The target is a DUF1273 domain-containing protein from a Clostridiales bacterium.

Target sequence: MKTCCFIGHRNVEGTPELRERLKDVVRRLITEKGVSRFLFGSKSLFDDLCHEVVTKLREEYPQIRRVYVRTYYTELGEQYTKYLLKSYEDTYLPEGVEKAGRAAYVERNQEMIKASEYCVFYYDENYKPKERKYSRRNLTYYQPKSGTEVAYEYAKRKGKEIINLKVGECELKS

Starting minibinder: NEESPEEKDKLMDIKLKVFFYFESGYVLQLIKLGREVAQDIAKADGASEKFKKALKKLLKEVKEARDIVLEEKKKLQ

Predicted structure:
């Protein structure tokens, strides 16, 4: 049983072309690589697109599981779990993620990558986050890495198989 | 002055949606939910005072969640 996660920029244009490429990649992950477990984060249109595609593919491959990986604790407890299970087969909050503050999404993405053999990205290497030169303590220009870039570098460092849908042709390695 | 079972279910549904849309970053859904909750407040003529107060508190939470997510989007542009 193999696992795939999805990570991408918050703003992604879900063109018919991108949707079809994603569908082809996911179908090949299921049929050729034996992937049956798909991890979803939150806070991006790419995650929405991926959830929609995987949900439709469950009609052909009912064995695949959609897993929502949470970022924050909530006192709503099992009621929130029950709510999520309307659209996912499983959900969990990785230990320690919510206590990372601003880094919570970074840590959540890293936990998803660690749990996966395959990482499907929508990552533009030319993407630059909003300028931060006036960050109150620093009068010089500062351009931070995006959350997607941090995740991509982590996945490379961990030796995961990466499929980046932004870079045109996306081949699964045999 | 207790909320009816239907009123409790409604409040819980709103709470679940606020948290999910916040965690997911769904700004448009937070805006839509805020409008829906405001309409519920306007239609609550015969409802318990506890329910009306809870709806008003939830509307504030929806607006706060919306503002936080909008600010986060500005940081990513």
């Amino acid at each position: 049983m193999k696992t795939c996660c999805f990570i991408g920029h918050r703003n992604v244009e879900g063109t018919p072309e991108l949707r079809e490429r994603l569908k082809d990649v996911v179908r090949r992950l299921i049929t050729e690589k034996g992937v049956s477990r798909f991890l979803f984060g939150s806070k991006s249109l790419f995650d929405d697109l991926c959830h929609e595609v995987v949900t439709k593919l469950r009609e052909e491959y009912p064995q695949i599981r959609r897993v929502y990986v949470r970022t924050y604790y909530t006192e709503l407890g099992e009621q929130y779990t029950k709510y999520l299970l309307k659209s996912y087969e499983d959900t969990y909050l990785p230990e320690g993620v919510e206590k990372a503050g601003r880094a919570a999404y970074v840590e959540r993405n890293q936990e998803m990558i660690k749990a996966s053999e395959y990482c499907v990205f929508y990552y533009d290497e030319n993407y630059k986050p909003k300028e931060r030169k006036y960050s109150r303590r620093n009068l010089t220009y500062y351009q931070p890495k995006s959350g997607t870039e941090v995740a991509y570098e982590y996945a490379k460092r961990k030796g995961k198989e990466i499929i980046n849908l932004k870079v045109g042709e996306c081949e699964l390695k045999s | 002055n207790e909320e009816s079972p239907e009123e409790k279910d409604k409040l819980m549904d709103i709470k679940l949606k606020v948290f999910f849309y916040f965690e997911s970053g769904y700004v448009l859904q937070l805006i839509k939910l805020g409008r829906e909750v405001a309409q519920d407040i306007a239609k609550a003529d015969g409802a318990s005072e506890k329910f009306k107060k809870a709806l008003k508190k939830l509307l504030k939470e929806v607006k706060e969640a919306r503002d936080i997510v909008l600010e986060e989007k500005k940081k990513l542009q």

The structures and binding effects below are a prediction model's informed guesses, and none has been measured.

Q: In the starting binder, F20 on helix 1 nestles among target Y68, Y80, Y83 and L84, while K74 on helix 3 grazes target K130. What does F20->I/K74->D do?

A: The predicted effect is strongly negative, and the model cannot place the mutant reliably. Losing a ring among tyrosines may matter, but so may the charge reversal. The starting design remains the parent, the best so far, on which each mutant is built.

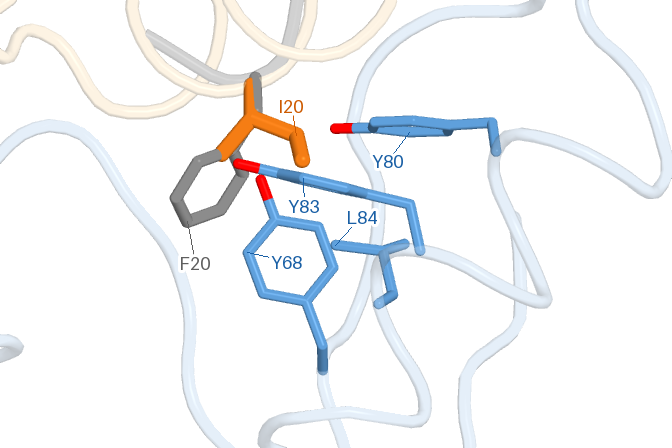
F20->I overlaid on the parent's pose near target Y68, Y80, Y83 and L84, with the old side chain gray, the new one orange and target residues blue. Each close-up shows one of several predicted models, with close polar atoms joined by dashes; the text counts only contacts that most of the models share.

Q: Binder K75 ends helix 3 and brushes target R132; binder L76, just beyond, brushes target R10 and P129. How does K75->G/L76->V fare?

A: It comes out ahead in the prediction and becomes the parent. V76 rests against target R10, G75 skims target E131, and binder Q77 gains a backbone hydrogen bond to target Y127. Removing a positive charge near arginine or loosening the tail could help, though neither substitution is isolated.

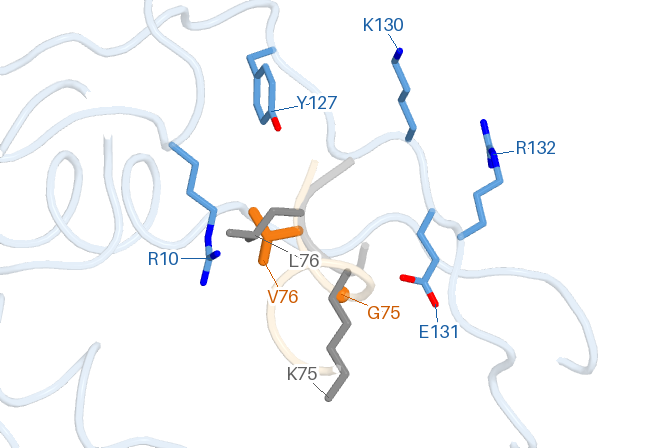
K75->G/L76->V with target R10, Y127, E131 and R132.

Q: Binder L16 on helix 1 lies against target L76, Q79, Y80 and Y83, and binder E72 on helix 3 forms a salt bridge with target K43. What follows from L16->W/E72->Q?

A: A large predicted loss, with no dependable binding mode. Tryptophan may fit the leucine's site poorly, and neutral glutamine cannot keep the salt bridge.

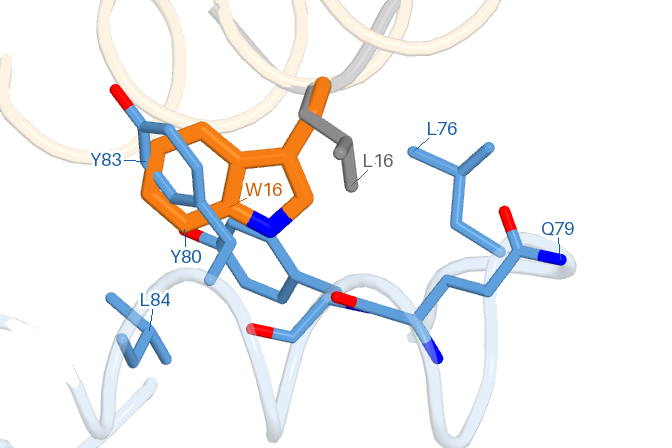
L16->W overlaid on the parent's pose beside target L76, Q79, Y80 and Y83.

Q: On binder helix 1, F22 leans on target Y72, and S24 makes a backbone-to-backbone hydrogen bond with target K43. How does F22->D/S24->I compare?

A: It falls far behind in the prediction, its position uncertain. Aspartate gives up an aromatic contact, and branched isoleucine could crowd the backbone pairing.

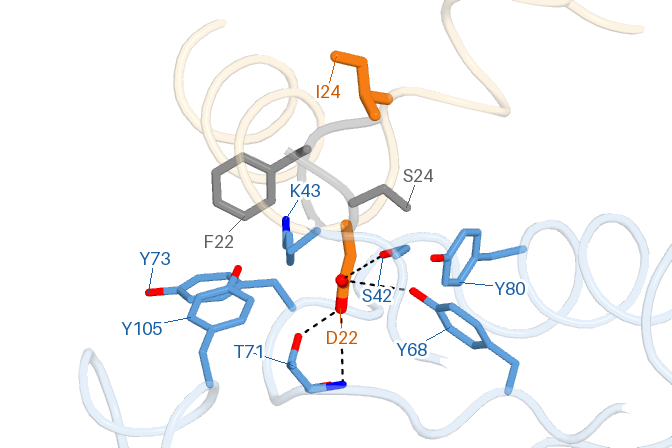
F22->D/S24->I near target K43, Y68, T71 and Y105.

Q: Binder F19, also on helix 1, sits against target Y72, T74 and Y80. What about F19->E/S24->I, where S24 again pairs with target K43?

A: This mutant is predicted to diminish binding sharply, and no trustworthy complex emerges. A charge probably suits this aromatic patch badly, but S24->I could account for both this result and the previous one.

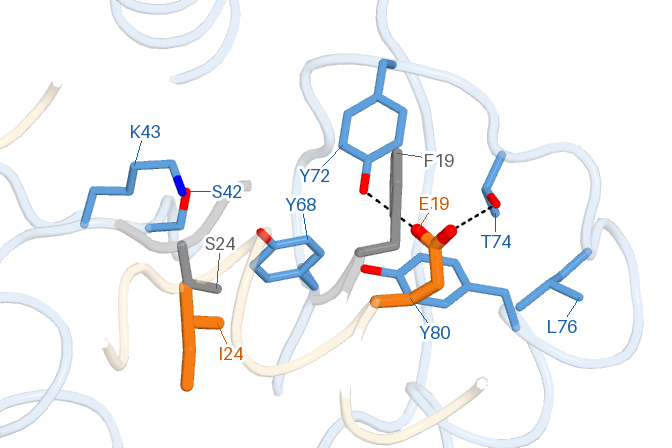
F19->E/S24->I near target K43, Y72, T74 and Y80.

Q: Binder M12 on helix 1 touches target Q79, and binder G75 lightly meets target E131. What is the effect of M12->Q/G75->V?

A: The predicted effect is very negative, leaving the docking unresolved. Glutamine is more polar than methionine and valine stiffens the tail, but such modest contacts do not explain so large a drop.

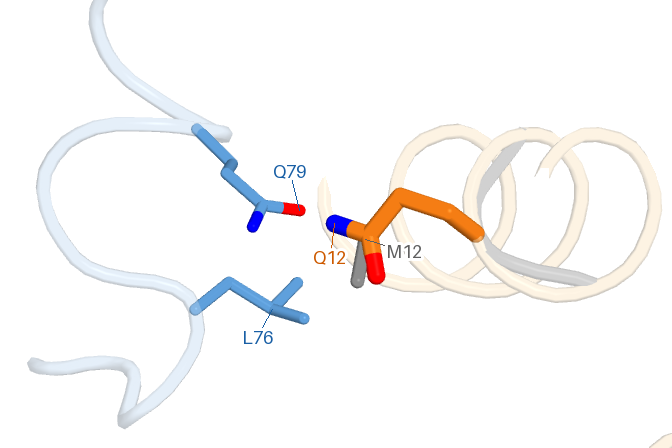
M12->Q overlaid on the parent's pose near target L76 and Q79.

Q: On helix 1, binder K15 grazes target L76, beside binder L16 and its contacts with target L76, Q79, Y80 and Y83. How does K15->M/L16->M do?

A: The predicted loss is large, with no convincing placement. Methionine keeps position 16 hydrophobic, so shape may matter there, although the missing lysine could also contribute.

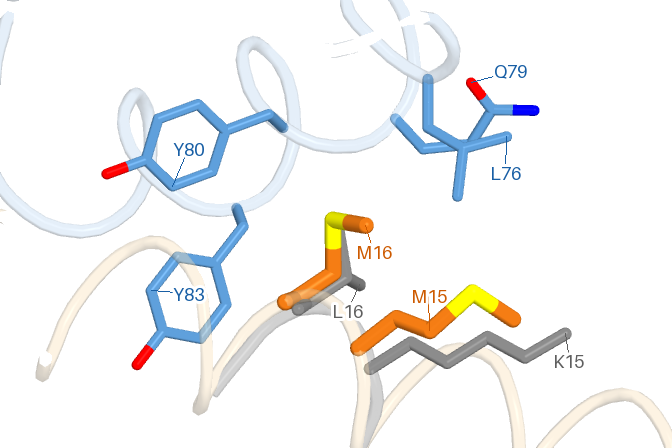
K15->M/L16->M beside target L76, Q79, Y80 and Y83.

Q: Binder Y26, in the loop after helix 1, touches and hydrogen-bonds to target D48, while binder F20 occupies the target's tyrosine cluster. What does F20->I/Y26->R bring?

A: It comes out far behind in the prediction and finds no settled pose. Arginine could in principle pair with D48, but the accompanying F20->I obscures its effect.

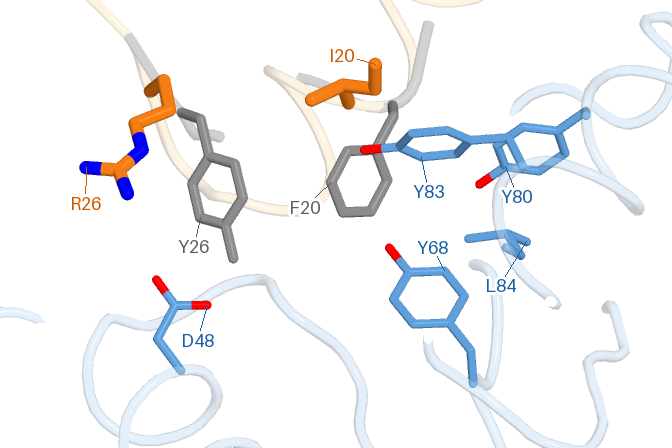
F20->I/Y26->R with target D48, Y68, Y80, Y83 and L84.

Q: What happens with L16->F alone, where the binder's leucine meets target L76, Q79, Y80 and Y83?

A: It is predicted to diminish binding greatly, and the model loses confidence in the complex. Together with the tryptophan and methionine mutants, this suggests that the site needs leucine's shape as well as its hydrophobicity.

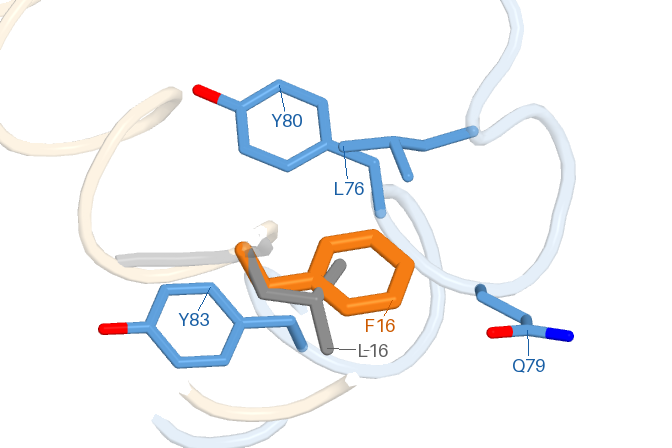
L16->F overlaid on the parent's pose beside target L76, Q79, Y80 and Y83.

Q: Binder E23 on helix 1 lies along target Y68 and R70 to Y72. It hydrogen-bonds to target Y68, Y80 and the backbone of T71 and Y72, while its own backbone bonds to target S42 and Y105. How does E23->D fare?

A: It is predicted to boost binding and becomes the parent. D23 keeps the bonds to Y68 and the T71 and Y72 backbone, drops the one to Y80, and switches its backbone partners to T71 and R108. The pose shifts: binder F20 now meets target K43, and binder S24 nestles against K43 and Y68. Binder L16 leaves target L76, and binder Q77 releases target Y127. The shorter acid probably seats this end of the helix more snugly.

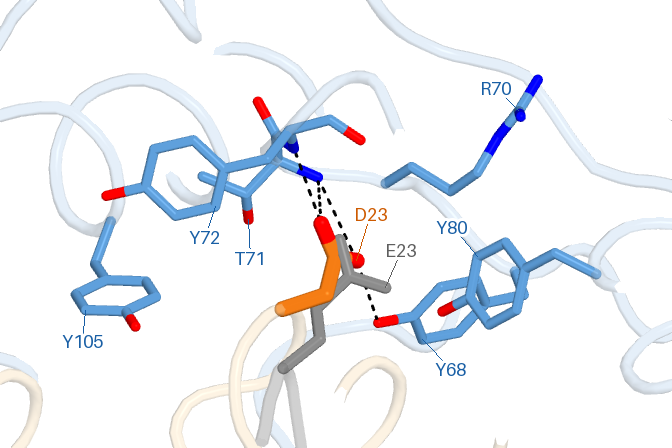
E23->D among target Y68, R70, T71, Y72, Y80 and Y105.

Q: Binder L28 on helix 2 rests on target L45. What does L28->M change?

A: The predicted effect is about neutral, so the parent stays. M28 still contacts L45, and binder F19 picks up target L76. A flexible hydrophobic side chain seems to serve equally well here.

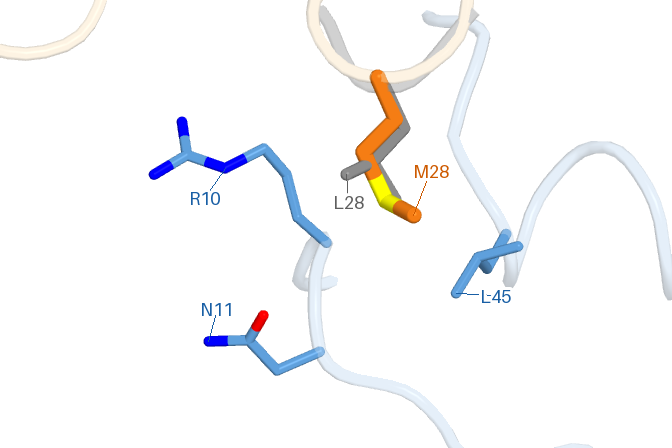
L28->M near target R10, N11 and L45.

Q: Binder F20 now touches target K43 as well as Y68, Y80, Y83 and L84, and binder D23 bonds to target Y68, T71, Y72 and R108. What comes of F20->M/D23->E?

A: A heavy predicted loss, with no reliable pose. Earlier parents docked with glutamate at 23, so suspicion falls on the missing ring at 20, without proof.

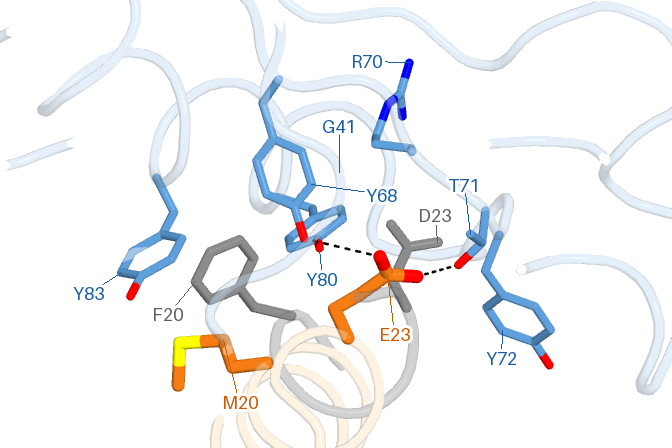
F20->M/D23->E among target Y68, R70, T71, Y72, Y80 and Y83.

Q: Binder L16 now contacts target Q79, Y80 and Y83. How does L16->S compare?

A: It lands far behind in the prediction and cannot be placed with confidence. Small, polar serine presumably leaves the tyrosines uncovered, again suggesting a site matched to leucine.

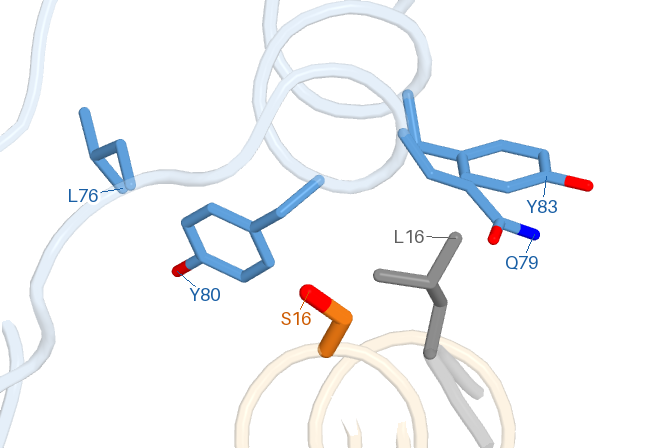
L16->S beside target L76, Q79, Y80 and Y83.

Q: Binder D23 hydrogen-bonds to target Y68 and the T71 and Y72 backbone, and binder V69 on helix 3 touches target Y105. What does D23->Y/V69->W do?

A: The predicted effect is severely negative, with no clear binding mode. Tyrosine probably cannot reproduce the carboxylate's bonds, and either large ring might crowd the interface.

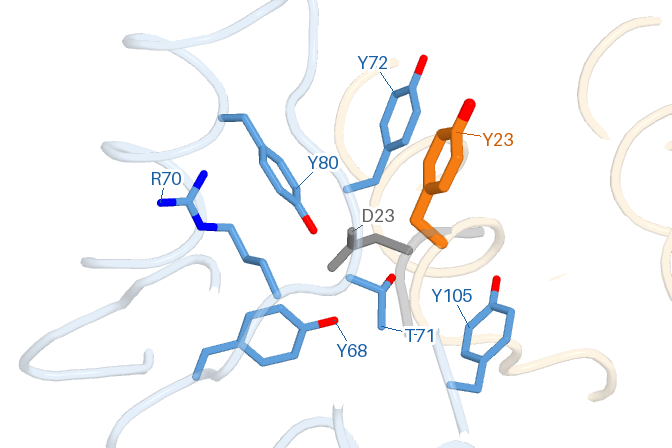
D23->Y among target Y68, R70, T71, Y72, Y80 and Y105.

Q: And F20->I by itself, where the binder's ring meets target K43, Y68, Y80, Y83 and L84?

A: The predicted loss is large, and the docking becomes uncertain. This substitution could therefore explain both earlier mutants that carried it. The pocket seems to need a broad, flat ring, which neither isoleucine nor methionine supplies.

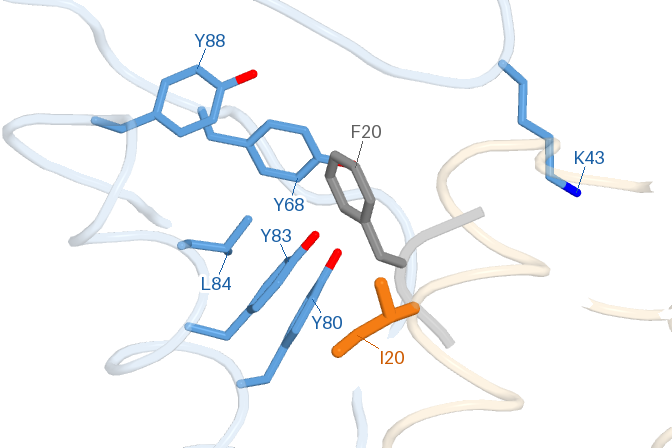
F20->I among target K43, Y68, Y80, Y83, L84 and Y88.

Q: Binder K74 on helix 3 now just reaches target P144. What is the effect of K74->R?

A: Predicted binding is essentially unchanged, and the parent is kept. R74 lies near the like charge of target R132, apparently at little cost at this edge of the interface.

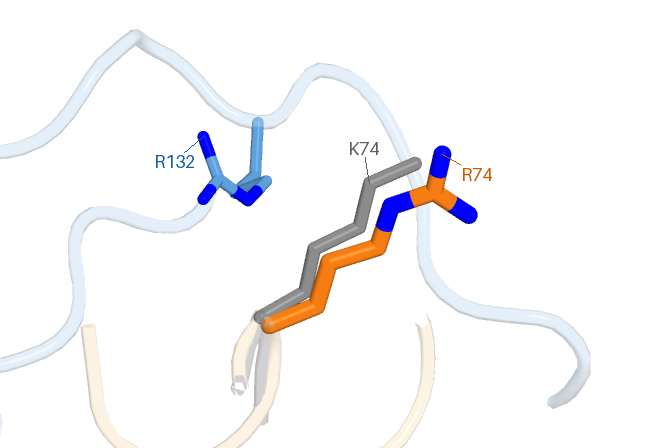
K74->R with target R132.

Q: Binder D23 holds target Y68, T71 and Y72, while binder L28 covers target L45. How does D23->E/L28->I fare?

A: It comes out behind in the prediction. E23 regains the bond to target Y80 and binder L16 again meets target L76, but I28 has no steady target contact. Binder V69, E72 and V76 lose contacts with target Y105, Y72 and V106, respectively. This fits the earlier preference for aspartate, though isoleucine may share the blame.

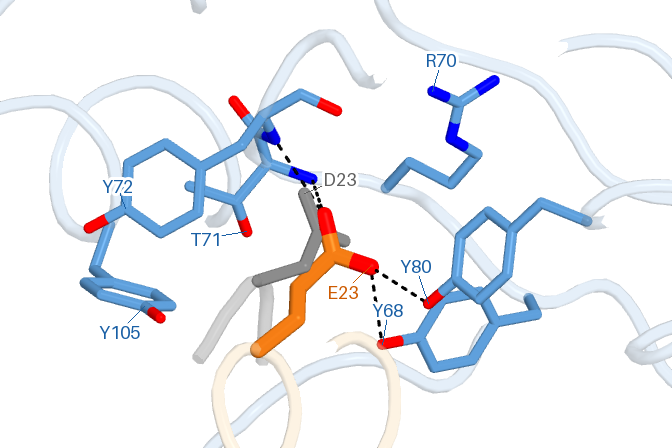
D23->E among target Y68, R70, T71, Y72, Y80 and Y105.

Q: Binder F22 leans on target Y72, and its backbone bonds to target Y105. What does F22->M do?

A: It is predicted to diminish binding. M22 keeps both contacts and binder E72 gains one with target R102, but binder V69 parts from Y105. The ring may cover Y72 better and help position helix 3.

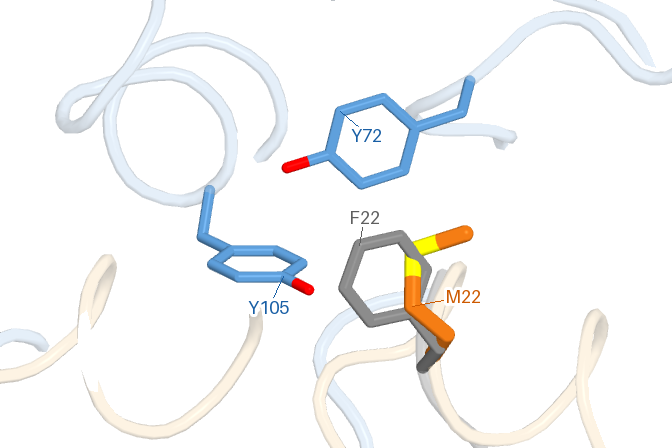
F22->M with target Y72 and Y105.

The best design carries E23->D/K75->G/L76->V. It comes out far ahead of the start in the prediction, with a confidently modelled interface.

Final sequence: NEESPEEKDKLMDIKLKVFFYFDSGYVLQLIKLGREVAQDIAKADGASEKFKKALKKLLKEVKEARDIVLEEKKGVQ

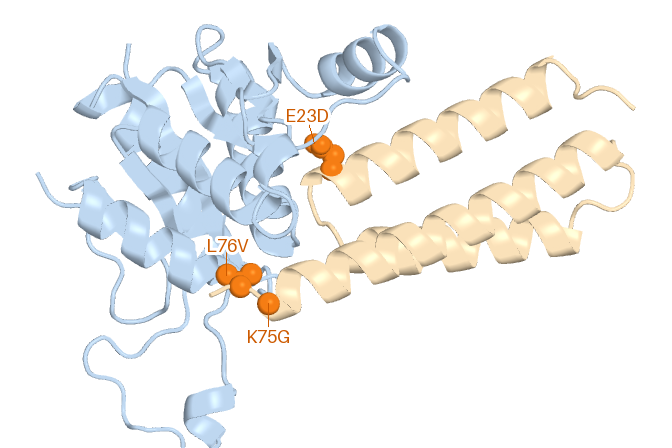
The final complex, with the target pale blue, the binder pale orange and side chains that differ from the start as orange spheres.

The predictions favor a binder whose helix 1 closely fits the target's tyrosine-rich surface. Single substitutions support leucine at 16 against target Q79, Y80 and Y83, phenylalanine at 20 among Y68, Y80, Y83 and L84, phenylalanine at 22 on Y72, and aspartate at 23 bonding to Y68 and the T71 and Y72 backbone. Binder F19, S24 and Y26 also contribute contacts, offering a ring, a small residue and a hydrogen-bond donor, but they were changed only in pairs.

Further out, binder position 28 accepts leucine or methionine against target L45, and 74 accepts lysine or arginine. Binder V69, E72 and K73 meet target Y105, and the favored G75 and V76 tail ends up with its valine against target V106 and V150. The predictions argue most clearly against resizing L16, removing the rings at 20 and 22, or lengthening the acid at 23, even when the replacement looks conservative.